Scientist: The target is butyrophilin subfamily 3 member A2-like, from Eutheria: MEDCCRGFLLSHLSYLLLLFQLPAGGSAEEFIVIGPSEPIVAVLGGDITLPCRVSPVMDVENMELRWFRSKFSEAVFIYQNQREQREEQLAQYRGRTSLVKDFLTQGEAAVRIHNVQAFDNGLYTCFFRKGIFYEEAGLELKVAGGLLMYI

The starting design is a 93-residue minibinder: DEAEEIIEIIAEVLREAADDDENAREAIDRLYLAWRWIQRMKRRLRRAARGGGRDDRTKIRRRLQRLLRFEPFLFEQFDIYRRRLRRRAADDD

Folding the sequences together gives this model.
């Protein structure tokens, strides 16, 4: 058992060194993802932006960015290799979403959803990955209709 | 203990998804959950390492050893099933 694992232990030294380097703080590649502190409210049929950012501030242009629903595979929007990746995207979001890229170099990214539908209501996760490291944050979208205007 | 449960879940996922593209999405989702557990465990152990002595770090290293060996394999499988999903979506276009 221990003899067969000797080669694997040597190949994993870089992962152990990374683990021990993490207490040195975010000087390497560590970051956290920060989403909105409050639910985001959208009007049915309107447009809305789902923003997330990293801390400390860093360029995220070369990261994989993903907004997804209850499951990782339920992708609302995917940015990878500096472009939109549509093949993994849920069909109901294709053509209805775009990435706000204005501040990627400053660690800010947002997905714009057009023509918001009732099924867009609920929880989302924004996911930021660099290599084997990732972080994520949750956010909530509340879709309001005209009914609330009479109450 | 939690490490053994994660590894067992991944093994089952790989057996179920071996021959079925319909299970590729399920495999991706389960592999993501395993990846999340590994990240959570790393964070917990970093906190414990900052607060503990040499004995604590040794215990943490031993508990993580299987997960750390498994993480590159997990990432490779994750990428394989994502490619399958992308290929299937492209064929539908």
């Amino acid at each position: 058992m221990e003899d067969c694992c000797r080669g694997f232990l040597l190949s994993h030294l870089s992962y152990l060194l990374l683990l021990f380097q993490l207490p040195a703080g975010g000087s390497a590649e560590e970051f956290i993802v920060i989403g909105p502190s409050e639910p985001i409210v959208a009007v049915l049929g309107g447009d809305i932006t789902l923003p997330c950012r990293v801390s400390p501030v860093m360029d995220v242009e070369n990261m994989e960015l993903r907004w997804f629903r209850s499951k990782f595979s339920e992708a609302v929007f995917i940015y990878q290799n500096q472009r939109e990746q549509r093949e993994e995207q849920l069909a109901q979001y294709r053509g209805r979403t775009s990435l706000v890229k204005d501040f990627l170099t400053q660690g800010e990214a947002a997905v714009r959803i057009h023509n918001v539908q009732a099924f867009d209501n609920g929880l989302y996760t924004c996911f930021f990955r660099k290599g084997i490291f990732y972080e994520e944050a949750g956010l909530e979208l509340k879709v309001a209709g005209g009914l609330l205007m009479y109450i | 203990d939690e490490a053994e449960e994660i590894i067992e879940i991944i093994a089952e996922v790989l057996r179920e998804a071996a021959d079925d593209d319909e299970n590729a999405r399920e495999a991706i989702d389960r592999l993501y959950l395993a990846w999340r557990w590994i990240q959570r465990m790393k964070r917990r152990l970093r906190r414990a390492a900052r607060g503990g002595g040499r004995d604590d770090r040794t215990k943490i290293r031993r508990r993580l050893q299987r997960l750390l060996r498994f993480e590159p394999f997990l990432f490779e499988q994750f990428d394989i099933y994502r490619r399958r999903l992308r290929r299937r979506a492209a064929d539908d276009d």

How does it sit?

Colleague: Every structure and binding outcome here is computed rather than measured. On binder helix 2, D29 hydrogen-bonds to the target's F72–S73 loop, while Y32 and W35 lie against an aromatic patch around target F127. On helix 3, R82 and R86 form salt bridges with target E88.

Scientist: The first trial makes K42V, Q65A, P72K and R82M. Only R82 has steady contacts, pairing with target E64 and E88 near positively charged R66 and R129. What happens to affinity?

Colleague: Predicted affinity falls sharply. M82 only grazes the target, and the binder shifts, its D79 pairing with target R129. Losing R82's salt bridges may contribute, but no change is isolated.

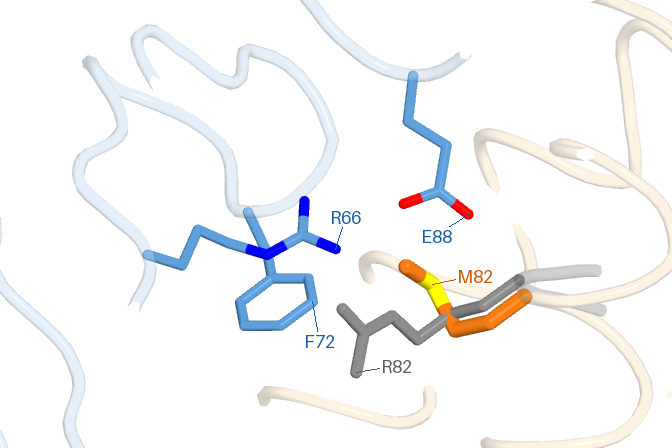
R82M beside target R66, F72 and E88, with the old side chain gray, the new orange and target residues blue. Only one of the repeated predictions is pictured each time, with dashes for its possible hydrogen bonds; a bond that most other predictions lack is treated as absent in the text.

Scientist: Next come R25E, on helix 2 against target S73, and A89N, on helix 3 against target E87. Is the target held more firmly?

Colleague: Yes, more firmly in the prediction, so this becomes the parent, the design that changes build on. E25 still touches target S73, while N89 and Q39 gain hydrogen bonds to the backbones of target E87 and I132, respectively. Asparagine offers an amide that alanine lacks, which may help.

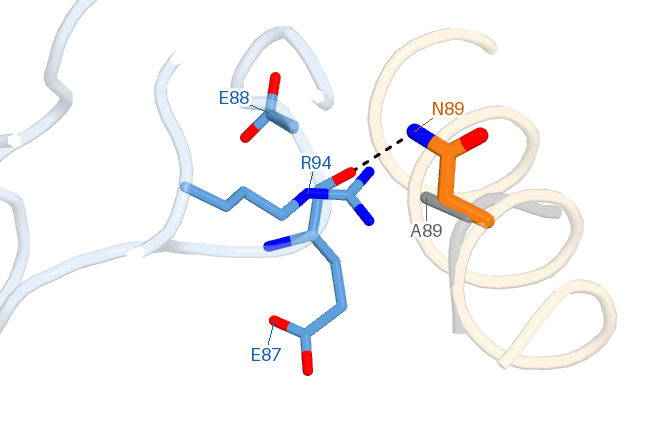
A89N with target E87, E88 and R94.

Scientist: Take D29L, M41V, F73V and R82H. D29 holds the target's F72–S73 loop and R82 its glutamates; the others lack steady contacts. Does this variant lose affinity?

Colleague: Yes, a large loss is predicted, with no reliable placement of the binder. Leucine cannot make aspartate's side-chain hydrogen bonds, one plausible cause.

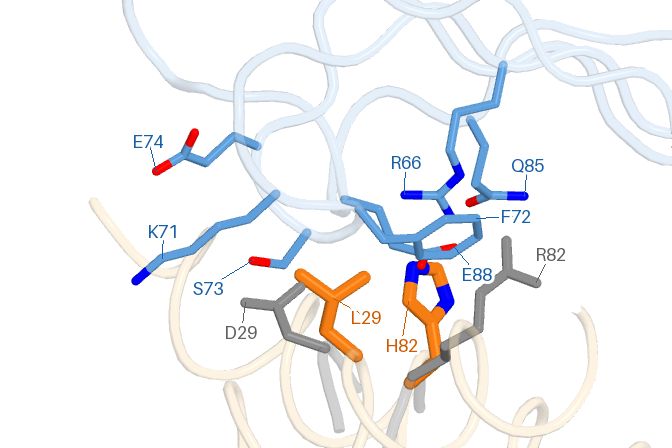
R82H and D29L overlaid on the parent's pose, near target R66, F72, S73 and E88.

Scientist: Would I6F, D29P, R40K and F75H help or hurt? Besides D29 on that loop, only F75 has steady partners, target R129 and I132.

Colleague: They are expected to hurt badly, and no trustworthy pose emerges. Proline would remove D29's hydrogen bonds and could distort helix 2.

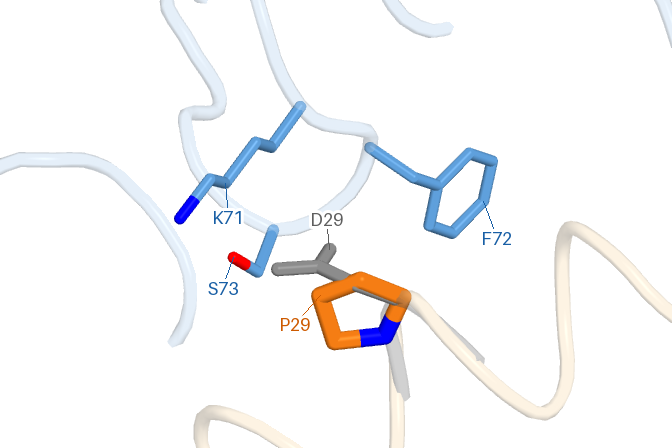
D29P overlaid on the parent's pose, near target K71, F72 and S73.

Scientist: How do Y32F and R82S affect recognition? Y32 sits among target aromatics and hydrogen-bonds to target E136; R82 engages target E64, Q80 and E88.

Colleague: Modelled recognition suffers. F32 keeps aromatic packing and binder R36 pairs with target E136, but S82 scarcely reaches target E88 and binder Q39 loses its hydrogen bond. The combined polar losses may be responsible.

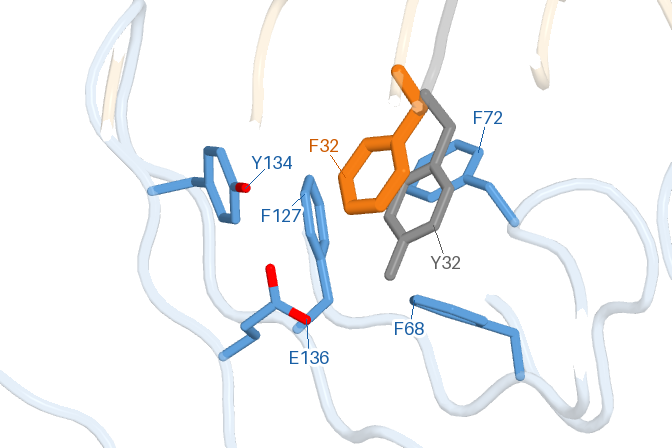
Y32F among target F68, F72, F127, Y134 and E136.

Scientist: Now E22D, A49L, F75V and R82S. E22 and A49 have no steady partners, F75 lies against target R129 and I132, and R82 has its salt bridges. Say whether binding rises.

Colleague: It does in the prediction, and all four changes carry forward. V75 keeps target I132, S82 brushes target E88, and binder R86 gains a hydrogen bond to target Q80. Removing arginine may ease repulsion from target R66 and R129, but R82S also appears in the previous, weaker variant, so it cannot simply take the credit.

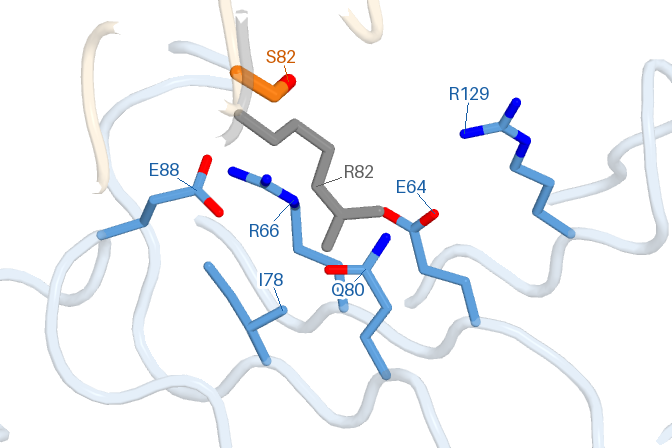
R82S with target E64, R66, Q80, E88 and R129.

Scientist: What do R69F and N89S, both on helix 3, do to affinity? R69 has no steady contact, and N89 bonds to target E87's backbone.

Colleague: They reduce predicted affinity. F69 finds target L17 and L18, but S89 loses hold of target E87. Serine may be too short to replace asparagine there.

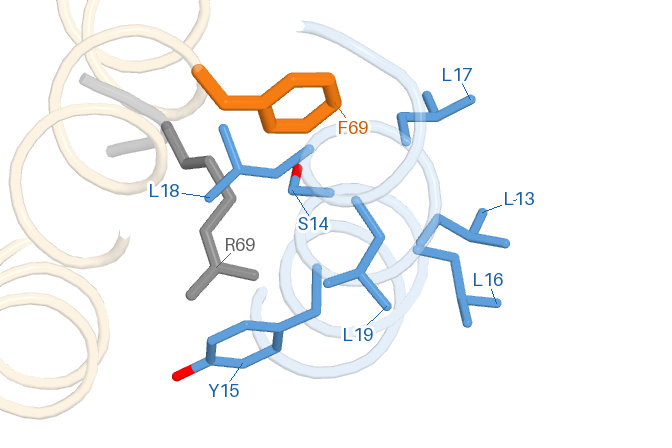
R69F beside target residues L13 through L19.

Scientist: Consider E71Y and D79E on the same helix. E71 grazes target I132, and D79 pairs with target R129 near E64. Is the grip firmer?

Colleague: No, the computed grip is far weaker. E79 keeps the salt bridge and Y71 bonds to target I132's backbone, but binder W35 loses that residue and F78 leaves target F72. The new tyrosine may displace the tryptophan as the binder shifts.

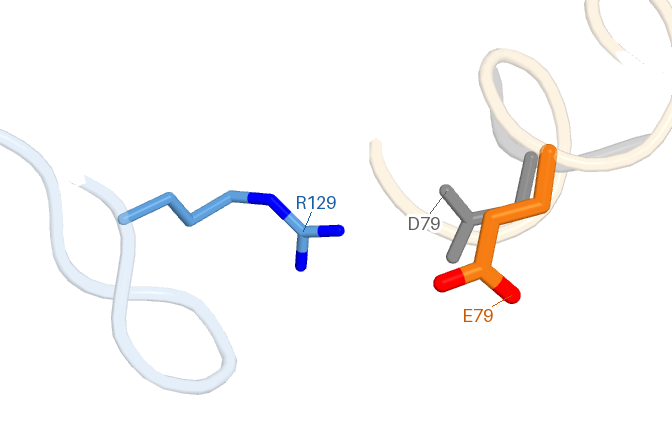
D79E with target R129.

Scientist: Do D29G, R36A, R46Q and D79G cost affinity? In order, the old residues hold the target's F72–S73 loop, skim its Y134 and E136, touch its S27 and pair with its R129.

Colleague: Yes, the predicted loss is large, and the pose is uncertain. Glycine removes both aspartates' side-chain interactions and may loosen the helices.

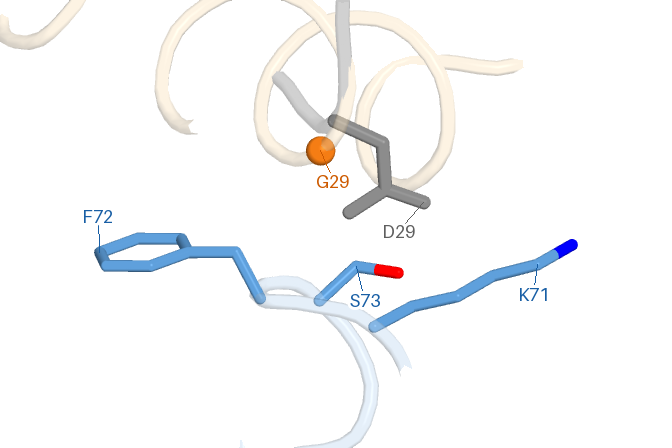
D29G overlaid on the parent's pose, near target K71, F72 and S73.

Scientist: Would P72K, V75T, D79Y and R86F help or hurt? P72 grazes target I132, V75 rests on it, and D79 and R86 form salt bridges with target R129 and E88.

Colleague: They hurt greatly in the prediction, leaving no dependable contacts to read. Aromatic rings cannot replace those charge pairs, which could explain it.

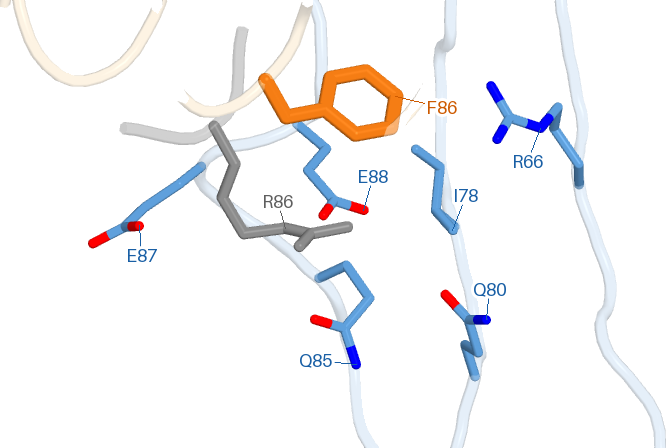
R86F with target Q80, Q85, E87 and E88.

Scientist: How does recognition respond to E25K, Y32D, F70L and A90R? E25 touches target S73, Y32 fills the aromatic patch, F70 lacks steady contact and A90 skims target E87.

Colleague: Predicted recognition suffers severely, without a convincing pose. A short, charged aspartate probably fits poorly among aromatic rings and beside target E136, though the other changes may contribute.

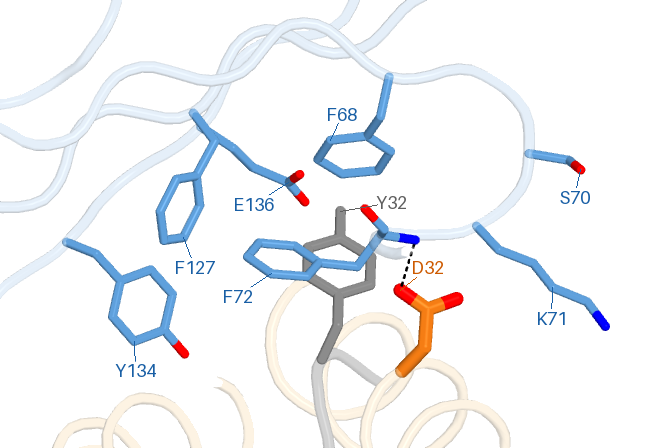
Y32D among target F68, F72, F127, Y134 and E136.

Scientist: I7V on helix 1 and R69K on helix 3 replace residues without steady target contacts. Say whether they raise binding.

Colleague: They don't; predicted binding is about flat, and the parent stays. Both changes are conservative and neither new residue engages the target, which likely explains it.

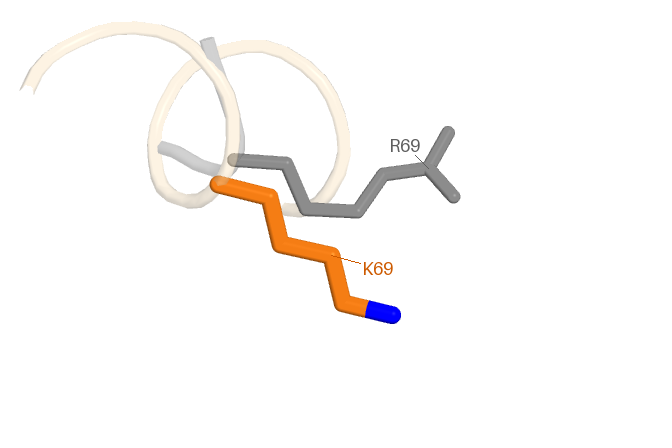
R69K, with no target residue near enough to draw.

Scientist: What do Y32F and D93Y do to affinity? Y32 has its aromatic neighbours and bond to target E136; terminal D93 grazes target R94.

Colleague: They leave predicted affinity about the same, so neither is kept. Y93 has no steady contact. F32 retains the packing while binder R36 pairs with target E136, perhaps offsetting the lost hydroxyl. This parent already has S82, so the earlier setback with Y32F and R82S seems to depend on context.

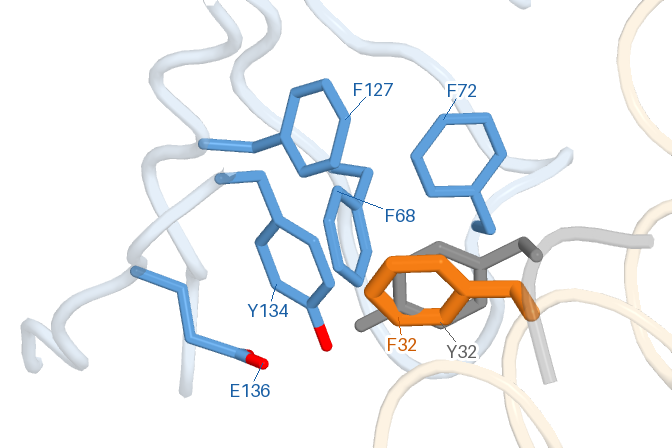
Y32F with target F68, F72, F127, Y134 and E136.

Scientist: Do D29N and W35F hold the target more firmly? D29 bonds to the F72–S73 loop; W35 touches target F127, R129, I132 and Y134 and bonds to I132's backbone.

Colleague: No, far less firmly, as modelled. N29 preserves the loop's hydrogen bonds, but F35 keeps only target Y134. That points toward losing tryptophan's broad ring and NH donor, although D29's charge could matter too.

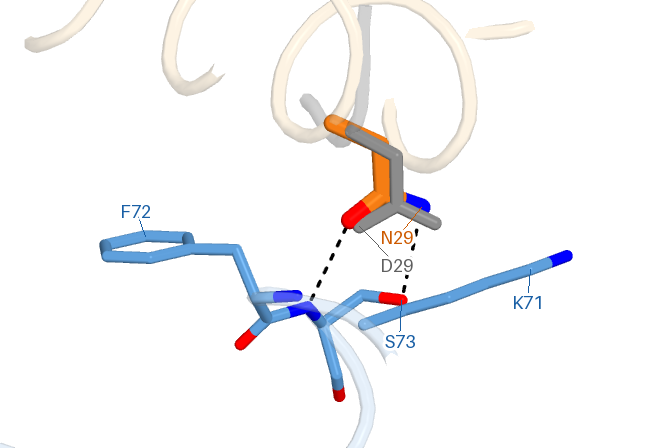
D29N with target K71, F72 and S73.

Scientist: With R36K and F78L, is affinity lost? R36, on helix 2, only brushes target Y134 and E136; F78, on helix 3, rests against target F72.

Colleague: No, predicted affinity rises, and both changes are kept. K36 forms a salt bridge with target E136, L78 maintains contact with target F72, and S82 gains a hydrogen bond to target E88. Adding polar contacts while preserving packing may explain the gain.

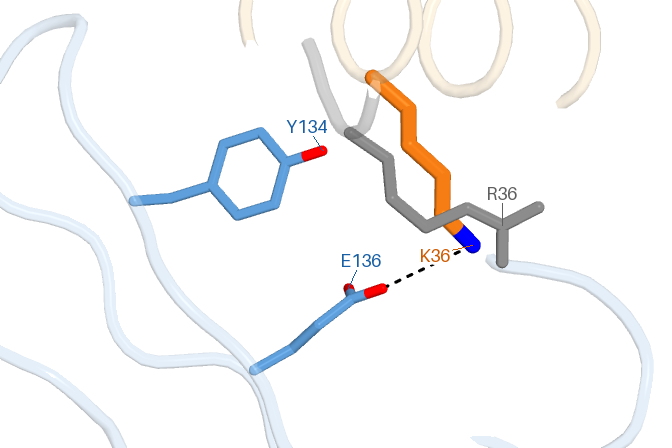
R36K with target Y134 and E136.

Scientist: Which design is best overall?

Colleague: That one, predicted to bind far better than the start. It carries E22D, R25E, R36K, A49L, F75V, F78L, R82S and A89N: DEAEEIIEIIAEVLREAADDDDNAEEAIDRLYLAWKWIQRMKRRLRRALRGGGRDDRTKIRRRLQRLLRFEPFLVEQLDIYSRRLRRRNADDD

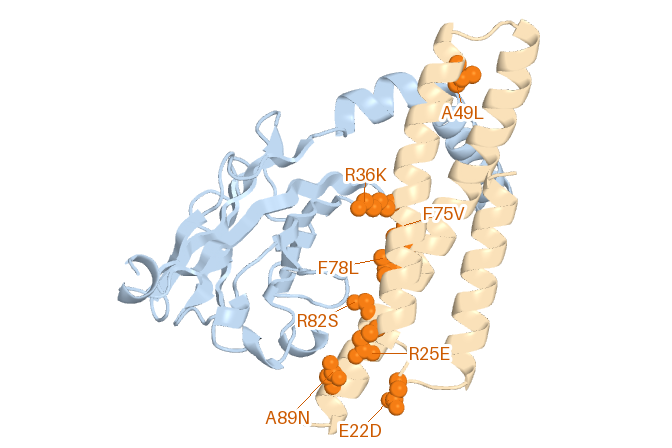
The final complex, with the target pale blue, the binder pale orange and side chains differing from the start as orange spheres.

Scientist: What does this target want from a binder?

Colleague: On helix 2, the predictions favor aspartate at 29 for the target's F72–S73 loop, an aromatic ring at 32, tryptophan at 35, and positive residues at 36 and 43 for target E136 and E135. On helix 3, they favor hydrophobic side chains at 75 and 78, which need not be aromatic, and polar partners: D79 for target R129, S82 and R86 for target E88, and N89 for target E87's backbone.

They disfavor removing hydrogen bonds at binder position 29, putting an acid at 32, shrinking or displacing W35, and replacing the charges at 79 and 86 with rings. Every trial combines changes, so each single-position preference remains an inference.